Antibody Fv variants against a bacterial MmcQ/YjbR family protein

The target was a predicted DNA-binding protein of the bacterial MmcQ/YjbR family.

Target sequence: MDYKALEGLLLGKKGAVLEYPFGPDAAVFKVAGKMFALVAWQEEPLRITLKSDPGEADELRRIFSAIQPGYYMNKNHWNTVTLDGSVPQELLLTMIEASYRLVVKGLRKAEREALG

Starting Fv, numbered sequentially along each chain: VH: EVQLLESGGGLVQPGGSLRLSCAASGFTVSSYTMSWVRQAPGKGLEWVSSISGGRGYIYYADSVKGRFTISRDNSKNTLYLQMNSLRAEDTAVYYCAREPPLKSKSPENGAVWGQGTTVTVSS VL: QAVLTQPASLSASPGASASLTCTLRSGFEVGDFNIYWYQQKPGSPPQYLLRYLSDSDKQQGSGVPSRFSGSKDASANAGILLISGLQSEDEADYYCMIATIPARVFGGGTKLTVL

Predicted complex (target, then binder):
């Protein structure tokens, strides 16, 4: 999957916006002002950092070497996925959705309801 | 015993070029994320560029992207910064820094900084 | 808006404690990021003090006294550098930093004066 396809999937989440708060090489995807994904978009293969529940994160890391503790992030809540073809695309889509939903679950009630 | 020594700074006109070097001793430069960080006179620290250990993924600050090139020479255990199209706002002391490994908690694997080399861009 | 904000200056007495804050921009949670701390004395390069993610995931720099410690204040969305038992040699500029895979961002720095 190339970056433009990945960008489209991430921006397809309801209310998702793209920003570069850390500089041009770090694509940060937010919902209601909160980050749910970070992509090192100039890398080959691409790497994406996603929020996850700690138990699910640990199991995925045991199965897939391309899934590692979030680089520079809290390892209990973030995974970094290397998109080298070893992680099935269906799993990647599930991880993206799970990250988005974890962030939305943490929003204030009014913010969450404004998303619909 | 772990040391970083920068060199190659100097006075240059706007639009000019300089190449900075950072000689490393006491560790293998290609095993660590290495960075250039600069400090303009009287100002704070500004990250410029990094090259990751191993495969050598390269990253730049927005202010220097397209003008500066980071590289390393493993046979000389040396980090470089090629600076082209220099501007007055690039005037700074340039530090070479080793980043601590993410998985190491050992104090000797902490961050290490060189003494810096001064770049002055004036017309 | 700056990603990391530090007060420009702070004063404290010898023997007291100083609490230096590093506030992360709204939209990011301080609990998610390693906070790196550096000390810089006039005319000298920065020196690494410590990294703090949590009480179980932290690193003290080589030769850095235990009176330097890291913590976080989640309600203020801030990393904290605590310096206890202040000594005159602790007078310096202090920088916080966070990293992501492709980027590093420094705070603006705090000048600590020991009076």
């Amino acid at each position: 999957m190339d970056y433009k396809a990945l960008e489209g999937l991430l921006l397809g989440k309801k209310g998702a916006v793209l920003e570069y708060p850390f500089g041009p090489d770090a694509a940060v995807f937010k919902v209601a002002g909160k980050m749910f994904a970070l992509v090192a978009w100039q890398e080959e293969p691409l790497r994406i950092t996603l929020k996850s529940d700690p138990g699910e994160a640990d199991e995925l890391r045991r199965i897939f070497s391309a899934i590692q503790p979030g680089y520079y992030m809290n390892k209990n809540h973030w995974n970094t996925v290397t998109l080298d073809g070893s992680v099935p695309q269906e799993l990647l889509l599930t991880m993206i959705e799970a990250s988005y939903r974890l962030v939305v679950k943490g929003l204030r009630k009014a913010e969450r309801e404004a998303l619909g | 015993e772990v040391q970083l020594l920068e060199s190659g700074g100097g006075l240059v006109q706007p639009g000019g070029s300089l190449r900075l070097s950072c000689a490393a001793s006491g560790f293998t430069v290609s095993s660590y994320t290495m960075s250039w960080v600069r400090q303009a006179p009287g100002k704070g620290l500004e990250w410029v560029s990094s090259i990751s250990g191993g495969r050598g993924y390269i990253y730049y600050a927005d202010s220097v992207k397209g003008r500066f090139t980071i590289s390393r020479d493993n046979s000389k255990n040396t980090l470089y910064l090629q600076m082209n199209s220099l501007r007055a706002e690039d005037t700074a002391v340039y530090y070479c820094a080793r980043e601590p490994p993410l998985k190491s908690k050992s104090p000797e694997n902490g961050a290490v900084w060189g003494q810096g080399t001064t770049v002055t861009v004036s017309s | 808006q700056a990603v990391l904000t530090q007060p420009a200056s702070l004063s404290a007495s010898p023997g007291a404690s100083a609490s230096l804050t590093c506030t992360l921009r709204s939209g990011f949670e301080v609990g998610d990021f390693n906070i790196y701390w550096y000390q810089q004395k006039p005319g000298s390069p920065p020196q690494y003090l410590l990294r703090y993610l949590s009480d179980s995931d932290k690193q003290q720099g080589s030769g850095v006294p235990s009176r330097f410690s890291g913590s976080k204040d989640a309600s203020a969305n801030a990393g904290i550098l605590l310096i206890s038992g202040l000594q005159s040699e602790d007078e310096a500029d202090y920088y916080c930093m966070i990293a992501t895979i492709p980027a590093r961002v420094f705070g603006g720095g705090t000048k600590l004066t020991v009076l």

All structures and binding effects described here were predicted by computation, and none was measured in a lab.

With light F28L, the first trial, the binder was expected to bind far less tightly than the starting design, which served as the incumbent. In CDR-L1, F28 had rested against target P21, F22, V28, K30 and M35. The leucine variant could not be placed reliably on the target. Leucine is still hydrophobic, so the broad, flat ring probably mattered.

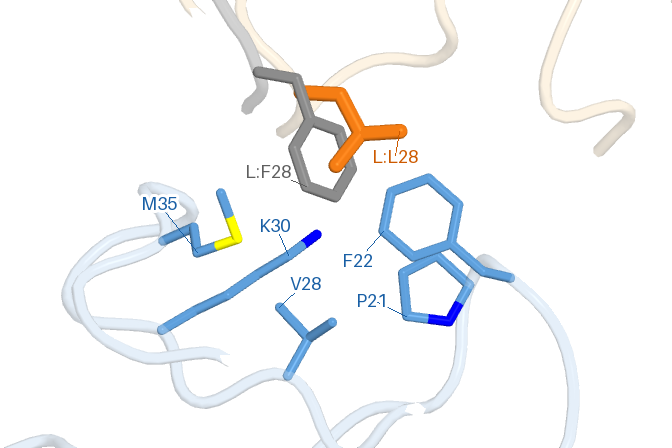
Light F28L, with the old side chain in gray, the new one in orange, and target P21, F22, V28, K30 and M35 in blue. The close-ups each come from a single predicted structure, whose polar contacts are dashed; the text counts only contacts that most of the models share.

With light L53F, the modelled binder appeared to hold the target much less tightly. This CDR-L2 leucine had packed against target N74, and phenylalanine left no convincing complex. A rigid ring may have been too bulky for the space.

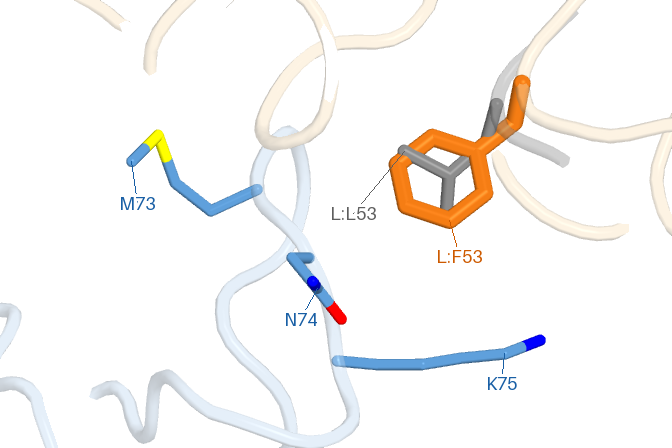
Light L53F beside target M73, N74 and K75.

Light F28N: a much worse binder by prediction, with no dependable bound structure. A small polar amide was presumably a poor cover for the largely nonpolar patch around target F22 and M35.

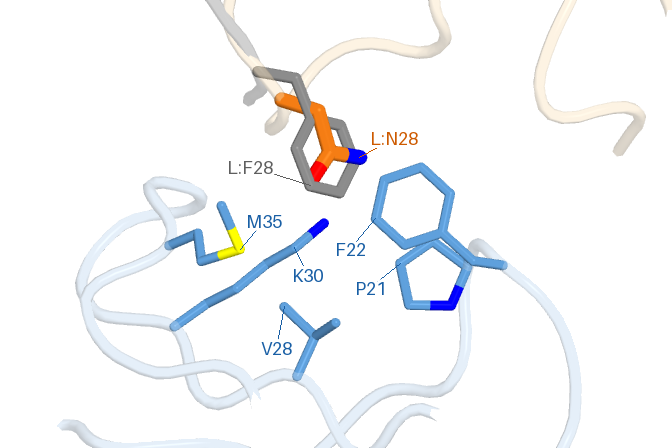
Light F28N with target P21, F22, V28, K30 and M35.

With light F28T, binding was expected to be far weaker. No clear binding mode emerged. Threonine is short and branches near the backbone, so it probably could not span the patch that the ring had covered.

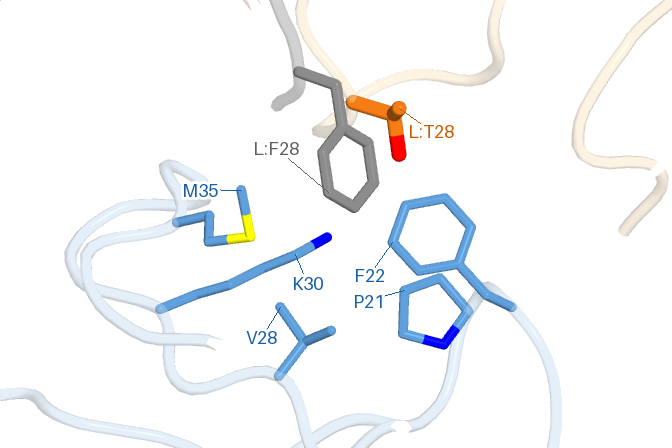
Light F28T facing target P21, F22, V28, K30 and M35.

With heavy Y59P/light I98N, the Fv appeared far weaker in the predictions. Heavy Y59 in CDR-H2 had packed against and hydrogen-bonded to target E43, while light I98 in CDR-L3 had touched target F22. The variant's placement was uncertain. Proline lacks the hydroxyl and constrains the backbone, and asparagine is a polar partner for an aromatic ring, so either mutation could have been responsible.

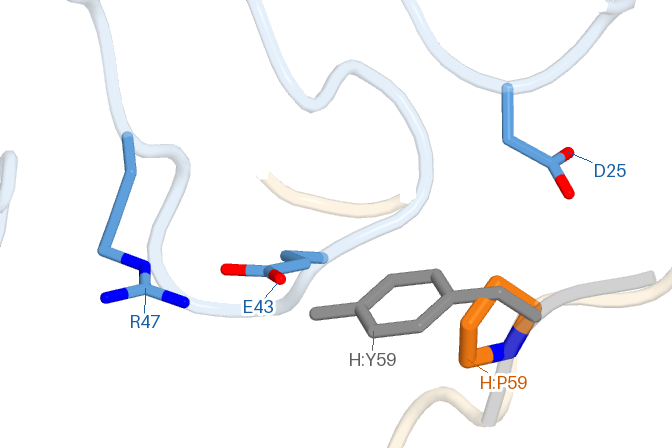
Heavy Y59P near target D25, E43 and R47.

Light G27A/F33H: a far poorer predicted binder. Within CDR-L1, G27 had only grazed target G33, K34 and M35, whereas F33 had packed against target F22 and M73. There was no trustworthy complex to inspect. Histidine may have been too polar, or the loop may have needed glycine's flexibility, but the trial did not separate the two.

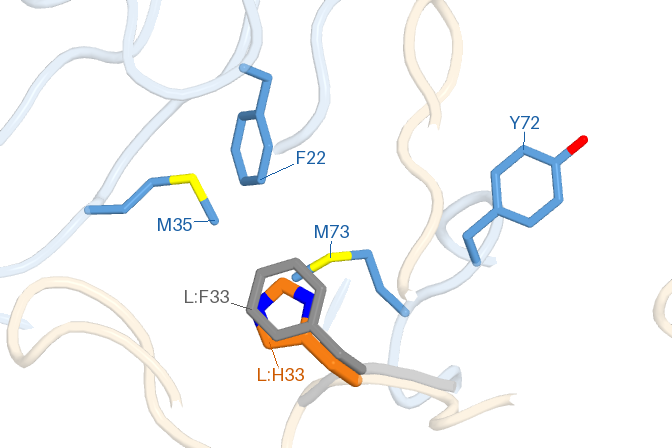
Light F33H among target F22, M35, Y72 and M73.

With light L53P, the binder was expected to bind less tightly. Proline gave up the packing against target N74 and found no stable contact of its own. Elsewhere, light F28 lost target V28, and light N34 traded a hydrogen bond to the target Y72 backbone for packing against that residue. A new salt bridge from light E29 to target K34 evidently did not compensate.

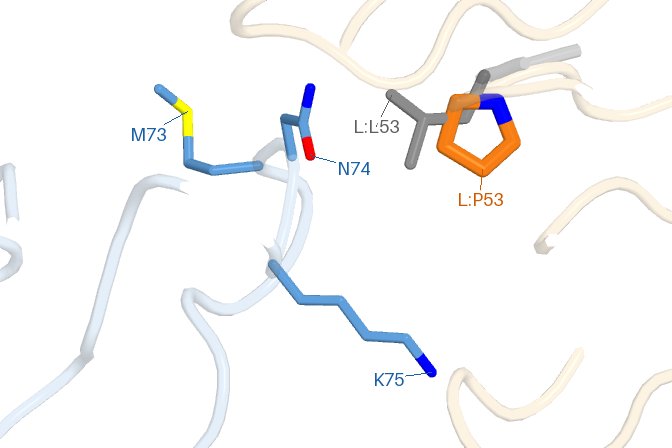
Light L53P alongside target M73, N74 and K75.

With heavy Y59W, computed binding appeared much weaker, and the Fv had no well-defined position on the target. Tryptophan is aromatic but larger and without a hydroxyl, so it may have been unable to reproduce tyrosine's hydrogen bond and fit against target E43.

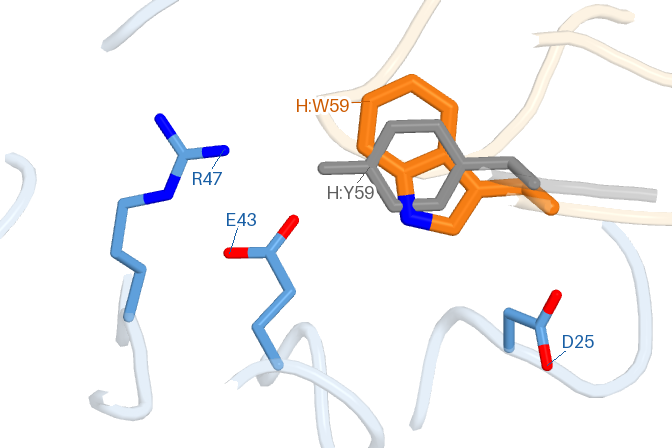
Heavy Y59W with target D25, E43 and R47.

Light F33V: a much worse binder in the predictions, with no reliable complex. Valine is nonpolar but was probably too short to replace the ring against target F22 and M73. Changing light F33 alone was therefore enough for a large loss.

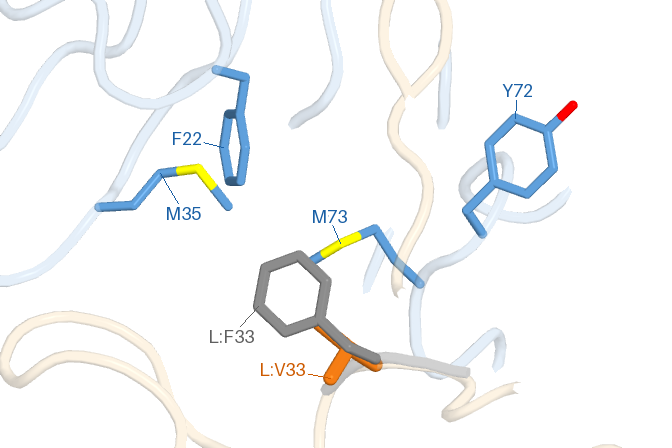
Light F33V near target F22, M35, Y72 and M73.

With light A103M, the Fv was expected to bind far less tightly. This CDR-L3 alanine had sat against target F22, which several other light-chain side chains also surrounded. The bound arrangement became uncertain, and crowding by the longer methionine was a plausible cause.

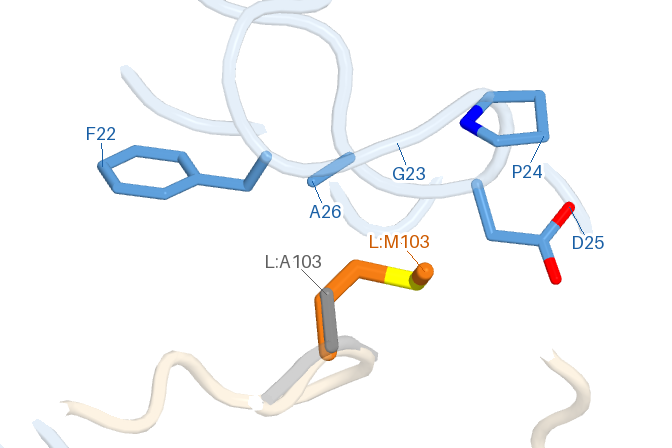
Light A103M beside the target stretch from F22 to A26.

With heavy Y57F/Y59R, the modelled binder appeared to grip much less tightly. Both CDR-H2 tyrosines had leaned on target E43. Arginine could in principle pair with that glutamate, but no credible complex supported such a pairing. The loss could not be assigned to either mutation alone.

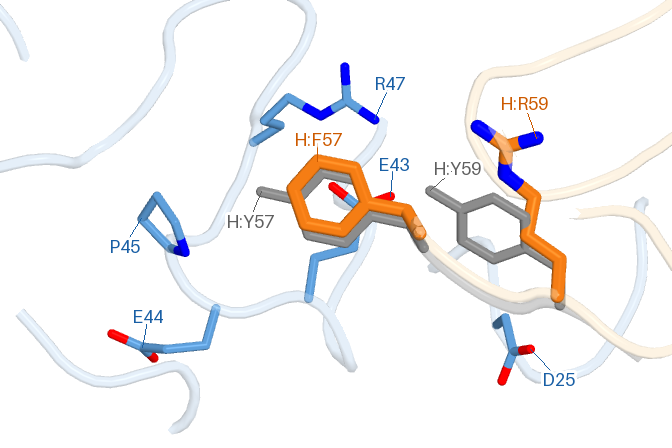
Heavy Y57F/Y59R with target D25, E43, E44, P45 and R47.

Light D57W: a far worse predicted binder, and one that could not be positioned with confidence. This CDR-L2 aspartate had only brushed target K75, so its contacts did not explain the size of the drop. A bulky ring may have suited the lysine's surroundings less than a small acid did.

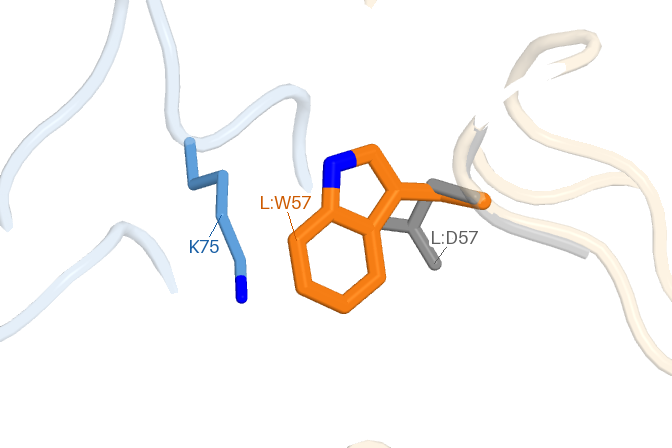
Light D57W next to target K75.

With light P102A, the binder was expected to bind more tightly, and it became the incumbent. Alanine kept the CDR-L3 proline's contacts with target D25, A26 and A40. Elsewhere, heavy Y57, K65 and K103 gained packing against target R47, D25 and Y71, respectively, while heavy E99 lost its hydrogen bond to target Y72 and light I101 lost its packing on target Y71. Removing proline's constraint may have let the interface settle differently.

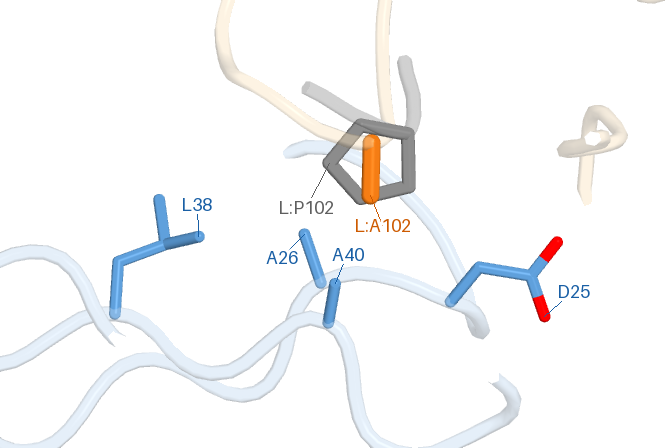
Light P102A with target D25, A26, L38 and A40.

With light F28T, now on top of light P102A, predicted binding appeared far weaker than the incumbent's. As before, no dependable complex resulted, suggesting that the CDR-L3 change had not relieved the need for a ring at light 28.

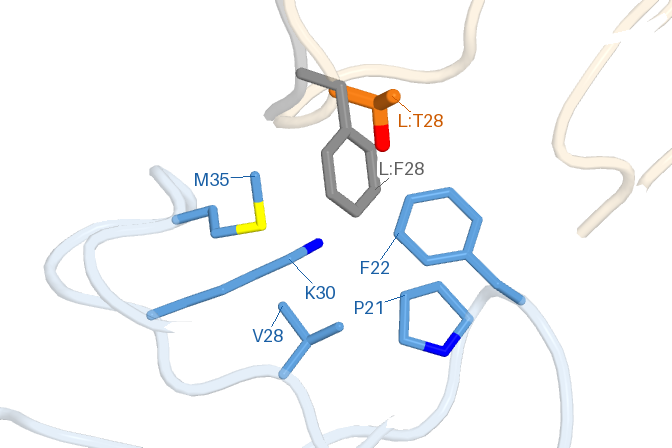
Light F28T among target P21, F22, V28, K30 and M35.

Light T100V: a better predicted binder, carried forward with light P102A. This CDR-L3 position packed against target F22 and L38 both before and after. Valine keeps threonine's shape but replaces its hydroxyl with a methyl, which probably suited those nonpolar neighbours. Light I101 also regained target Y71, although heavy K103 and light N34 lost contacts with that residue and light R25 lost a salt bridge to target E19.

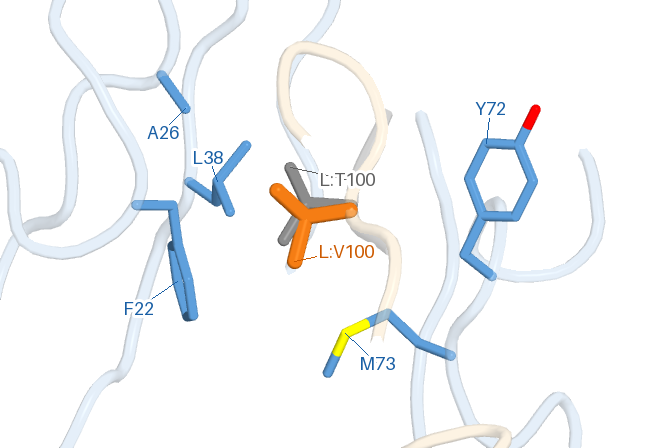
Light T100V near target F22, A26, L38, Y72 and M73.

With light L53M, binding was expected to be tighter, and the mutation joined the incumbent. Methionine kept the contact with target N74 and added packing against target M73. Its slim, flexible chain plausibly offered reach that proline lacked without the rigid bulk of phenylalanine.

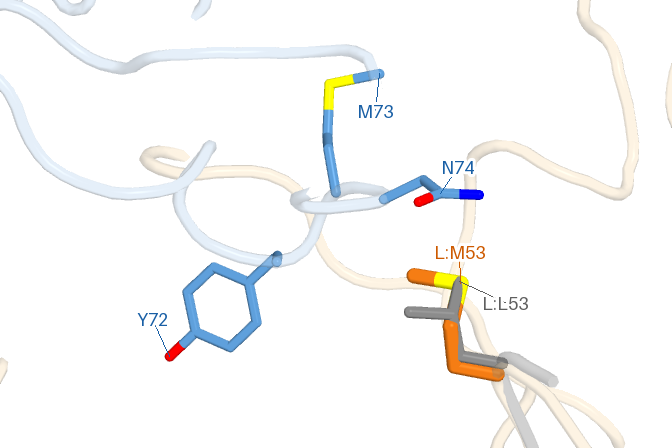
Light L53M beside target Y72, M73 and N74.

With heavy I58T/light N34L, the modelled Fv appeared to bind more tightly, and both mutations were kept. Heavy 58 in CDR-H2 only skimmed target D25 with either side chain, but neighbouring heavy Y57 gained a hydrogen bond to the target E44 backbone. In CDR-L1, the N34 side chain had bonded to the target Y72 backbone, whereas L34 bonded to it through its own backbone, which requires no polar side chain. Neither mutation was tried alone, so the credit belonged to the pair.

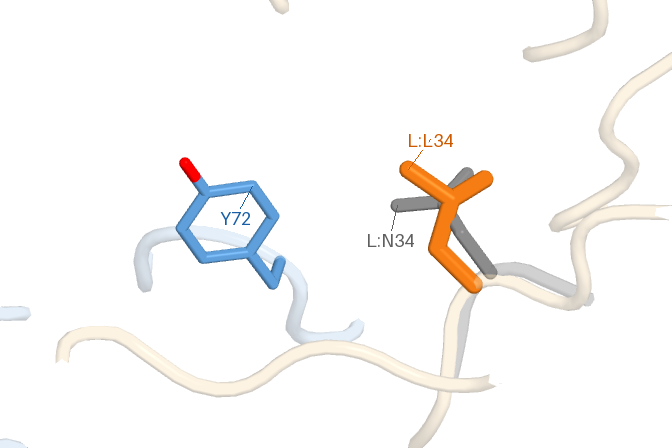
Light N34L next to target Y72.

The best design overall carried heavy I58T and light N34L/L53M/T100V/P102A. It was predicted to bind far better than the start, with a confidently modelled interface.

Final sequence: VH: EVQLLESGGGLVQPGGSLRLSCAASGFTVSSYTMSWVRQAPGKGLEWVSSISGGRGYTYYADSVKGRFTISRDNSKNTLYLQMNSLRAEDTAVYYCAREPPLKSKSPENGAVWGQGTTVTVSS VL: QAVLTQPASLSASPGASASLTCTLRSGFEVGDFLIYWYQQKPGSPPQYLLRYMSDSDKQQGSGVPSRFSGSKDASANAGILLISGLQSEDEADYYCMIAVIAARVFGGGTKLTVL

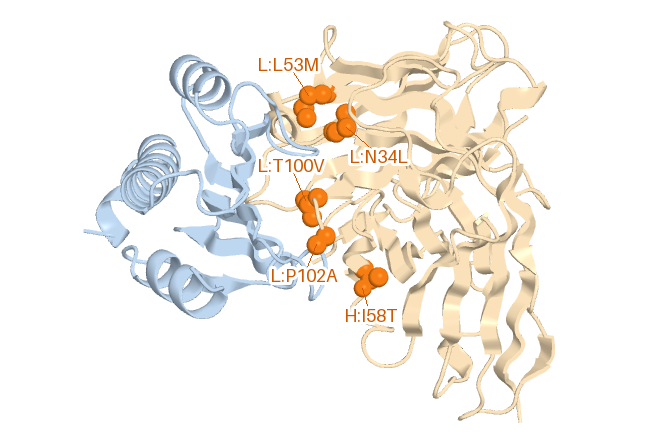
The whole final complex, with the target in pale blue, the binder in pale orange, and side chains that differ from the start as orange spheres.

Taken together, the predictions favored a close-fitting nonpolar surround for target F22: phenylalanines at light 28 and 33, valine at light 100 and a small residue at light 103, with light V3, I98 and V105 completing the packing. They also preferred alanine to proline at light 102 and a flexible methionine at light 53 against target M73 and N74. Around this core, the best model had hydrogen bonds from heavy Y59 to target E43, from heavy E99 and light R104 to target Y72, and from the CDR-L1 backbone to target Y72 and N74. Salt bridges joined heavy K65 to target D25 and light D57 to target K75. Most of these polar contacts were not tested individually. The predictions argued against giving up either CDR-L1 phenylalanine, replacing heavy Y59, adding bulk at light 57 or 103, and putting phenylalanine or proline at light 53.